Client: A tryptophan on a helix marks the site on this target, a SnoaL-like domain-containing protein from Legionella.

The target sequence: MQLKQLTVAQQLFKRFCYGYNERDLNYLRSLFSNDITMWGTGIEDYRIGTAQIEEQFLRDWQQYDDSQIKLLTFSPIPPNSYWASALCEVQIWIESKNYDFQNLRGTICIDLENDVWKITHLHISFPRY

The starting antibody Fv: VH: EVQLQQSGPELVKPGASVKISCKASGYDFIKHKLHWVKQSHGKSLEWVGYTDLEVESAGYNQKFKSKATLTLDNSSRTAYMELRSLTSEDSAVYYCVRVSKEYGKRVFDYWGQGTTLTVSS VL: DIKMTQSPSSMYASLGERVTITCKASQGIKKYVSWFQQKPGKSPKTLIYRSNNLYDGVPSRFSGSGSGQDYSLTISSLEYEDMGIYYCLQAFLGPHTFGAGTKLELK

A model of the two together, with the target as the first chain:
């Protein structure tokens, strides 16, 4: 009996977290549709296109000494879904202090573009406390 | 002890391809990345890219993305860099370098001995 | 790409002198600077990481400092074995980029 494999969307979610943690814009861009959109966690944080998303990430990385998105668990989805959702934890470091932010929720949408799977939408939110 | 053993020197003709290897030992392969660095004319250093077992893919300096293919074989603990469509500008010493994955760590801490590539026109 | 401007390109110093080599980044890099020493025909050797952390086995006469865009490597009292070429590297943002190097020679 074979172990369950990640879906394509779940694989792309994992790679997104990796590219963000590595601060690797070229790696991230390789995952993105040119028409990608993103909701970030702040008010009015809707981003259109790779340039606006990369600008937001550069601001993030200048704000913290380091940061890490830790993918905790995928929410259950049908096997061939064009999306994936996960619970994450975010760790940031400022002046040698570590800050943990629990219960970050992420959703990505994917589509097939020229025989390559791409992320077409990112949505990131915290729950209401 | 940590070791990064690279393949021997290469002399190749323009237009050919070459595959340089870097065999790693003496550390936990999953907890580190292997990066590649080009040194031209005995001085100029350029970062090429990396491989990481975690994502089973490679990251690249865009300058080298059409020139280099970086791969990783976990079973042999070996990273590979294939350089294609060689020209005299590809003549250099190429290093593999271990880089840690821990928080605040981007320590380029162990360098392979280097592989000299000469492309003879 | 982040540019690393390293200076001087070469220098002469006497044994026992204090030596300082600098690198300036084209933007803030949050102390993600490493310093390397390279001897002729040898691989680079790591001296300093994250601006001011001495790598294991490196003599305590080496130190690093800086923040924001401005970084330096200091040798408090130069020894004969310290001759070689020194490089800085920013590890903040891919693609990672090196300074052009500083050749340190005995006066």
């Amino acid at each position: 009996m074979q172990l369950k494999q990640l879906t394509v969307a779940q694989q792309l979610f994992k790679r997104f977290c990796y590219g963000y943690n590595e601060r690797d814009l070229n790696y991230l861009r390789s995952l993105f549709s040119n028409d990608i959109t993103m909701w970030g966690t702040g008010i009015e944080d809707y981003r259109i296109g790779t340039a606006q998303i990369e600008e937001q990430f550069l601001r993030d990385w200048q704000q913290y000494d380091d940061s890490q998105i830790k993918l905790l668990t995928f929410s259950p989805i049908p096997p061939n879904s064009y999306w994936a959702s996960a619970l994450c934890e975010v760790q940031i470091w400022i002046e040698s202090k570590n800050y943990d932010f629990q219960n970050l929720r992420g959703t990505i949408c994917i589509d097939l573009e020229n025989d390559v799977w791409k992320i077409t939408h990112l949505h990131i939110s915290f729950p209401r406390y | 002890e940590v070791q990064l053993q690279q393949s021997g020197p290469e002399l190749v003709k323009p237009g050919a391809s070459v595959k340089i290897s870097c065999k790693a030992s003496g550390y936990d392969f999953i907890k580190h990345k292997l990066h590649w660095v080009k040194q031209s004319h005995g001085k100029s250093l350029e970062w090429v890219g990396y491989t990481d077992l975690e994502v089973e893919s490679a990251g690249y300096n865009q300058k080298f993305k059409s020139k280099a293919t970086l791969t990783l074989d976990n079973s042999s603990r070996t990273a590979y860099m294939e350089l294609r469509s060689l020209t005299s500008e590809d003549s250099a010493v190429y290093y593999c370098v271990r880089v840690s994955k821990e928080y605040g760590k981007r320590v380029f801490d162990y360098w392979g001995q280097g592989t000299t590539l000469t492309v003879s026109s | 790409d982040i540019k690393m401007t390293q200076s001087p390109s070469s220098m002469y110093a006497s044994l026992g002198e204090r030596v300082t080599i600098t690198c300036k980044a084209s933007q803030g890099i949050k102390k993600y600077v490493s310093w390397f020493q390279q001897k002729p025909g040898k691989s680079p050797k790591t001296l300093i990481y994250r601006s001011n952390n001495l790598y294991d086995g490196v003599p305590s006469r080496f130190s690093g400092s800086g923040s924001g865009q401005d970084y330096s490597l200091t040798i408090s009292s130069l020894e004969y074995e310290d001759m070689g070429i020194y490089y800085c590297l920013q590890a903040f943002l891919g693609p990672h980029t090196f300074g052009a190097g500083t050749k340190l020679e005995l006066k």

Consultant: That tryptophan is W61. Numbering runs sequentially along each chain; antibody residues are marked heavy or light, and all others are the target's. Every structure and outcome here comes from prediction, not experiment. Each design is compared with the baseline, the best one so far.

Client: Does the replacement light L93W leave the target bound more firmly?

Consultant: No, less firmly, by prediction. Light L93, in CDR-L3, rests against R23, L25, L58 and W61. Tryptophan trades L25 for Q62, while neighboring light F92 loses R23. The larger ring may fit this patch poorly.

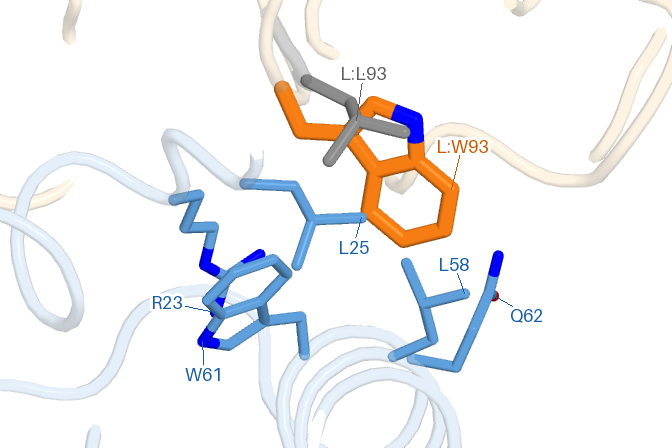
Light L93W near target R23, L25, L58, W61 and Q62, with the old side chain gray, the new one orange and the target's residues blue. In every panel, a dashed line is a polar contact in that particular model; the text goes by what most predictions agree on, which may be fewer bonds.

Client: Would heavy K33R with heavy G59E tighten or loosen the grip?

Consultant: Loosen it greatly, the model predicts. Heavy K33, in CDR-H1, forms a salt bridge with E22, and heavy G59 just grazes D24 and Y27. Neither new residue can be placed reliably, so the cause stays uncertain.

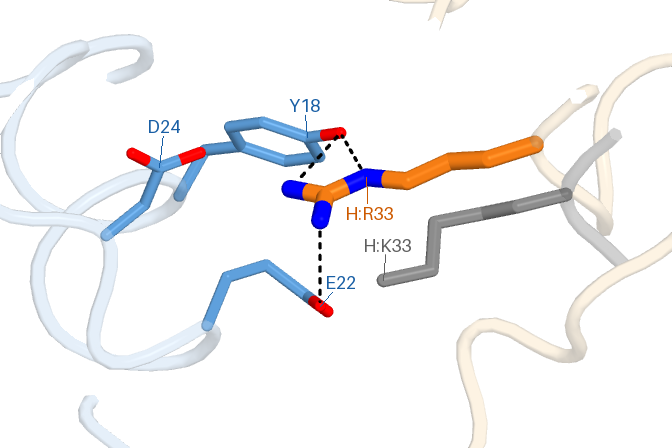
Heavy K33R with target Y18, E22 and D24.

Client: In what direction, if any, would light R50M move binding?

Consultant: Predicted binding stays about level. In CDR-L2, the arginine only brushes D65 and methionine finds no lasting contact, so there seems little to lose. The baseline keeps arginine.

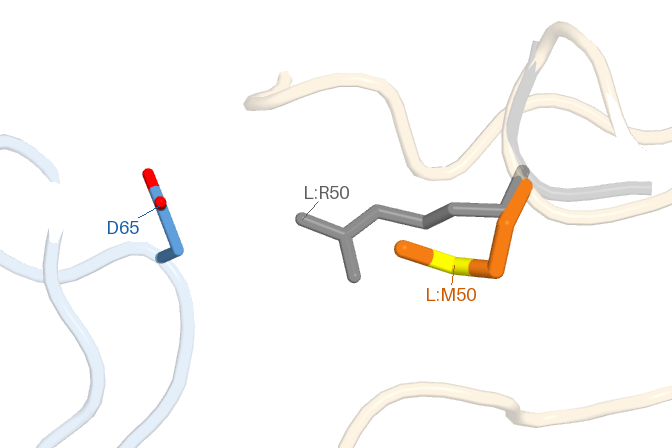
Light R50M with target D65.

Client: In the model, does light L93Y with light G94L tighten or loosen the complex?

Consultant: It loosens the modelled complex. Tyrosine exchanges the leucine's nonpolar contacts for a hydrogen bond to Q62. The new leucine touches D24 but lacks the glycine's backbone hydrogen bond with R23, and light K30 loses its salt bridge to D65. Either replacement could be responsible.

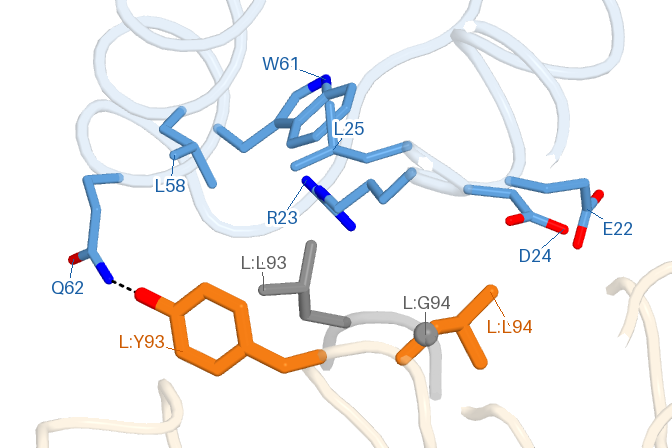
Light L93Y and light G94L near target R23, D24, L58, W61 and Q62.

Client: Would light Y32R with light L93W help or hurt?

Consultant: Hurt, according to the prediction. In CDR-L1, arginine keeps the tyrosine's hydrogen bond to the D65 backbone and pairs with D66, but brings positive charge close to R23. The tryptophan, again missing L25, is unfavorable alone, so the arginine's own effect is unclear.

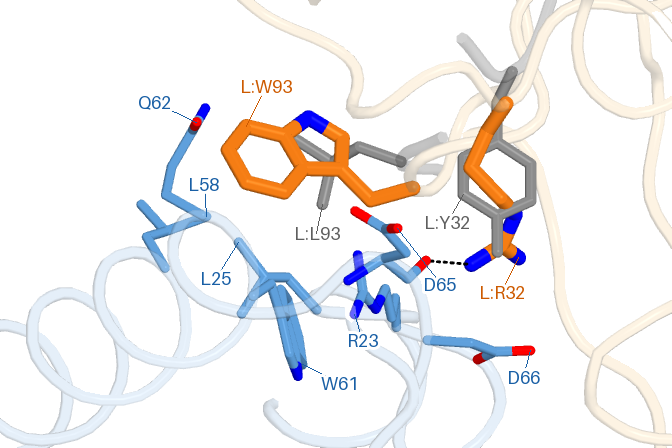
Light Y32R and light L93W near target R23, W61, D65 and D66.

Client: Does the light G94N variant bind less or more avidly?

Consultant: Less avidly, as computed. Asparagine retains the backbone bond with R23 and adds a hydrogen bond to D24, while light L93 slips off L25. These contacts don't readily explain the decline.

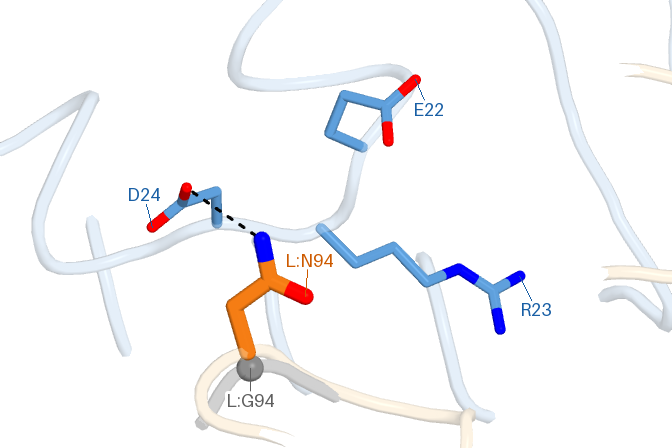
Light G94N with target E22, R23 and D24.

Client: Does light G94K hold the target more firmly than the baseline?

Consultant: Yes, more firmly, by prediction. Lysine preserves the R23 backbone bond, lies against D24, and reaches E22, forming both a salt bridge and a hydrogen bond to its backbone. Light L93 leaves L25 here too, so that contact appears dispensable. A long, positive side chain probably suits this acidic spot better than asparagine does. This becomes the baseline.

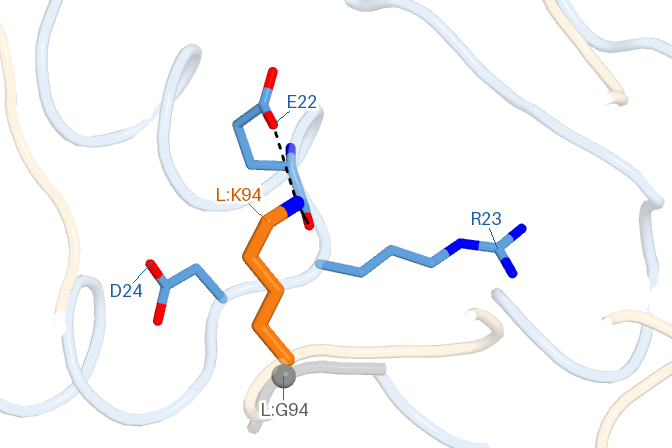
Light G94K with target E22, R23 and D24.

Client: Would heavy Y50R with heavy S57N tighten or loosen the grip?

Consultant: Neither, the prediction suggests. In CDR-H2, arginine keeps contact with Y18 and replaces the tyrosine's hydrogen bond to D24 with salt bridges to E22 and D24. Asparagine, like serine, hydrogen-bonds to Y27, and also touches R15. However, light R50 loses a salt bridge it makes with D65 in this baseline. Gains and losses may cancel, and neither replacement is kept.

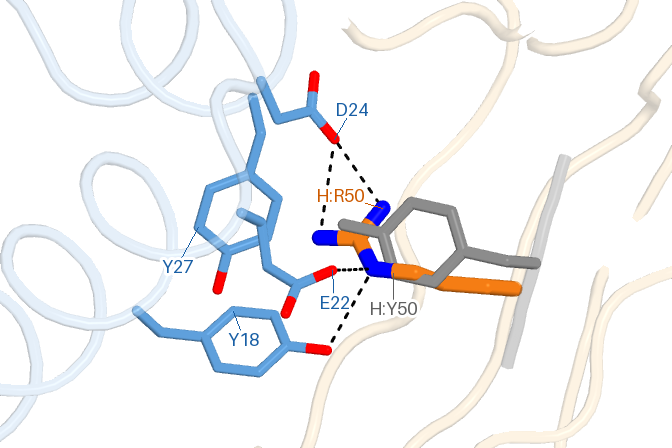
Heavy Y50R with target Y18, E22, D24 and Y27.

Client: Which way, if any, would heavy K101R move binding?

Consultant: Computed binding stays about where it is. Neither side chain engages the target consistently from this CDR-H3 position, and the charge is unchanged. Lysine stays.

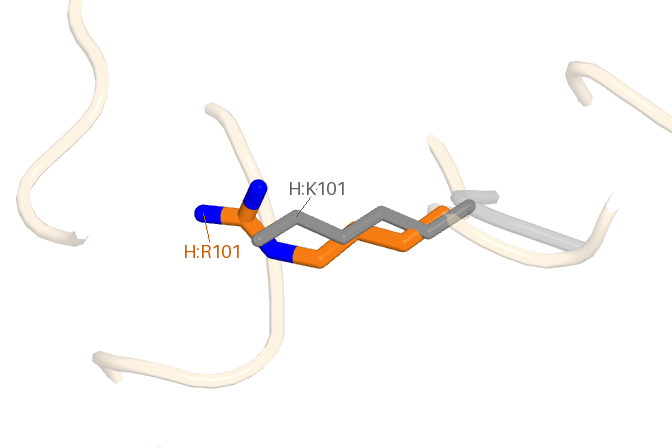
Heavy K101R, with no target residue close enough to draw.

Client: Does light I29D with light Y32A tighten or loosen the modelled complex?

Consultant: It loosens the modelled complex. Light position 29 has no stable target contact either way. Alanine gives up the tyrosine's packing and hydrogen bond at D65, and heavy Y103 loses a hydrogen bond to Q68. The missing ring is a plausible cause, though the aspartate could also disturb the loop.

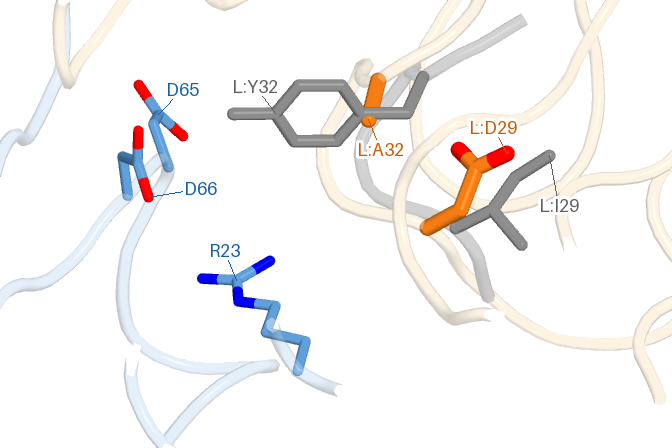
Light I29D and light Y32A near target R23, D65 and D66.

Client: Would light P95Y help or hurt the interaction?

Consultant: It is predicted to hurt. Proline merely skims N26, and tyrosine finds no regular partner. Next door, light K94 loses its bond to the E22 backbone, so the rigid proline may hold CDR-L3 in a useful shape.

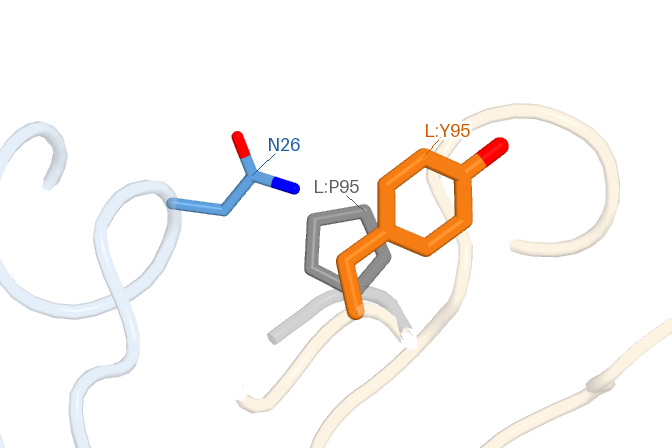
Light P95Y with target N26.

Client: Does the light Y32V variant bind less or more avidly?

Consultant: Far less avidly, in the model. Valine scarcely reaches D65 and cannot make the tyrosine's hydrogen bond to its backbone. Light R50 also loses its D65 salt bridge, and heavy Y103 its bond to Q68. The tyrosine seems to support a network spanning both chains, though the contacts don't settle why valine fares worse than the alanine design.

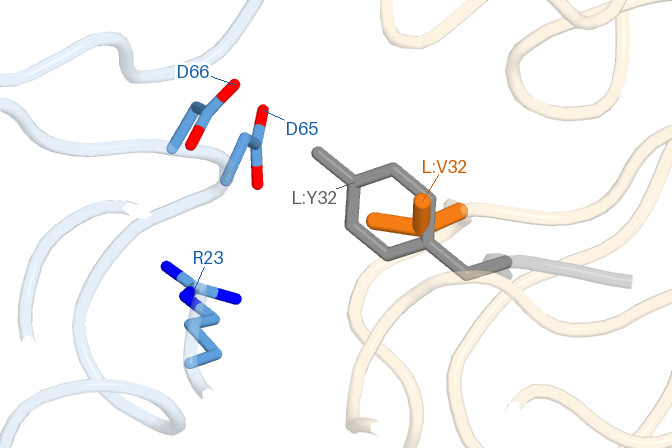
Light Y32V with target R23, D65 and D66.

Client: Does heavy S57V with light L93I leave the target bound more firmly?

Consultant: Yes, the predicted hold is firmer. Valine exchanges the serine's hydrogen bond to Y27 for packing against both Y18 and Y27. Isoleucine settles against R23, L58 and W61, which leucine only grazes in the current baseline. Compact, branched side chains plausibly suit these aromatic surfaces, but the credit can't be divided. Both enter the baseline.

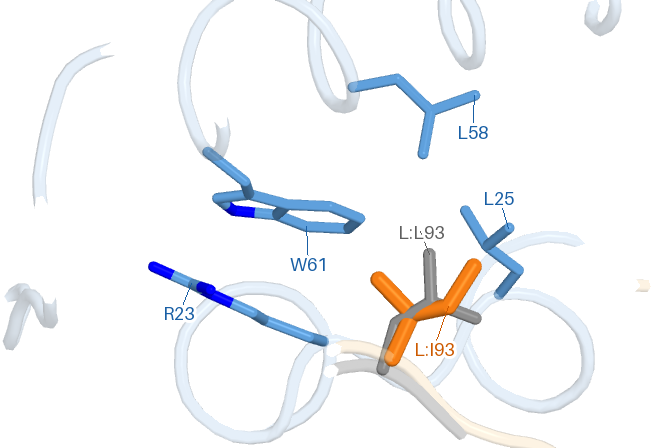
Light L93I with target R23, L25, L58 and W61.

Client: Would heavy K101R with light I93Q tighten or loosen the grip?

Consultant: Loosen it, by prediction. Glutamine keeps only faint contact with R23, L58 and W61, and heavy R101 again has no consistent partner. Since that arginine makes little difference alone, the likelier cause is a polar amide on a largely nonpolar patch.

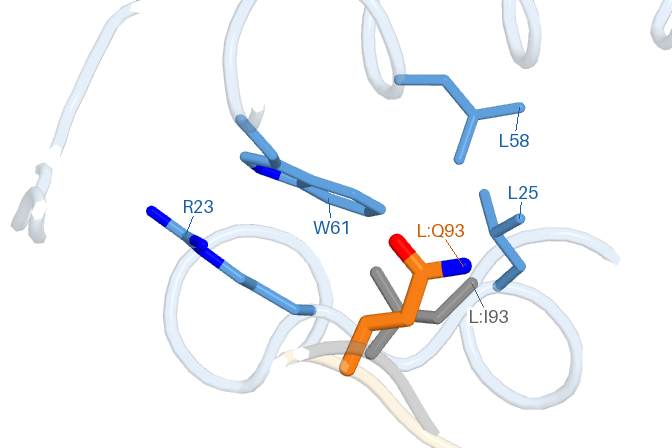
Light I93Q with target R23, L25, L58 and W61.

Client: In what direction, if any, would heavy G104L move binding?

Consultant: Predicted binding holds roughly steady. Leucine keeps the glycine's backbone hydrogen bond to D66 and adds packing with D65, D66 and W93. Elsewhere in CDR-H3, heavy Y103 comes off D66 and heavy R106 off R23, perhaps offsetting the gain. Glycine stays.

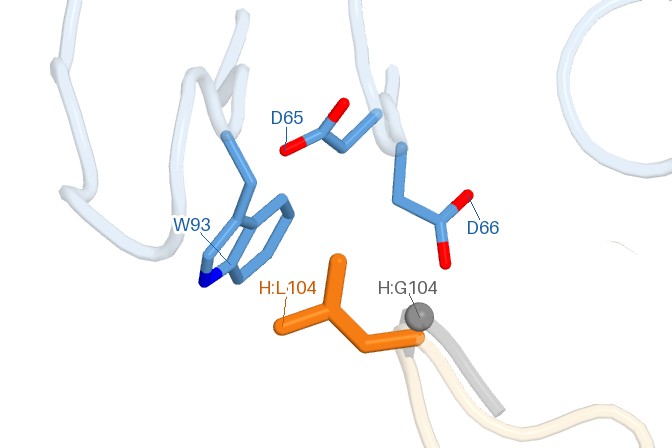
Heavy G104L with target D65, D66 and W93.

Client: Which design is best overall?

Consultant: The one carrying light G94K, light L93I and heavy S57V, predicted to bind far better than the start.

Its sequence: VH: EVQLQQSGPELVKPGASVKISCKASGYDFIKHKLHWVKQSHGKSLEWVGYTDLEVEVAGYNQKFKSKATLTLDNSSRTAYMELRSLTSEDSAVYYCVRVSKEYGKRVFDYWGQGTTLTVSS VL: DIKMTQSPSSMYASLGERVTITCKASQGIKKYVSWFQQKPGKSPKTLIYRSNNLYDGVPSRFSGSGSGQDYSLTISSLEYEDMGIYYCLQAFIKPHTFGAGTKLELK

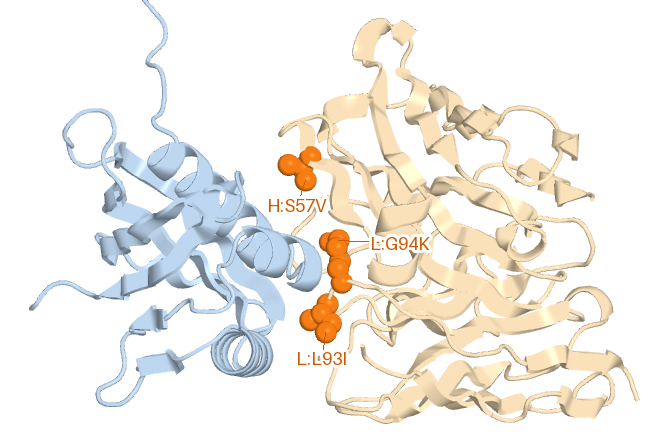
The whole final complex, with the target pale blue, the binder pale orange and side chains that differ from the start as orange spheres.

Client: What does this target want from a binder?

Consultant: The predictions favor lysine at light 94, joining heavy K33 at E22 while keeping the backbone bond with R23. They favor tyrosine at light 32, alongside light K30 and light R50 at D65, and proline at light 95. Compact nonpolar side chains do well as a pair: isoleucine at light 93 against L58 and W61, and valine at heavy 57 against Y18 and Y27. Heavy Y103, G104 and R106 complete the modelled interface around D66.

The predictions disfavor large rings or glutamine at light 93, asparagine at light 94, small side chains at light 32, and heavy K33R combined with heavy G59E. Extra contacts alone, as at heavy 50 or 104, bring no clear predicted gain.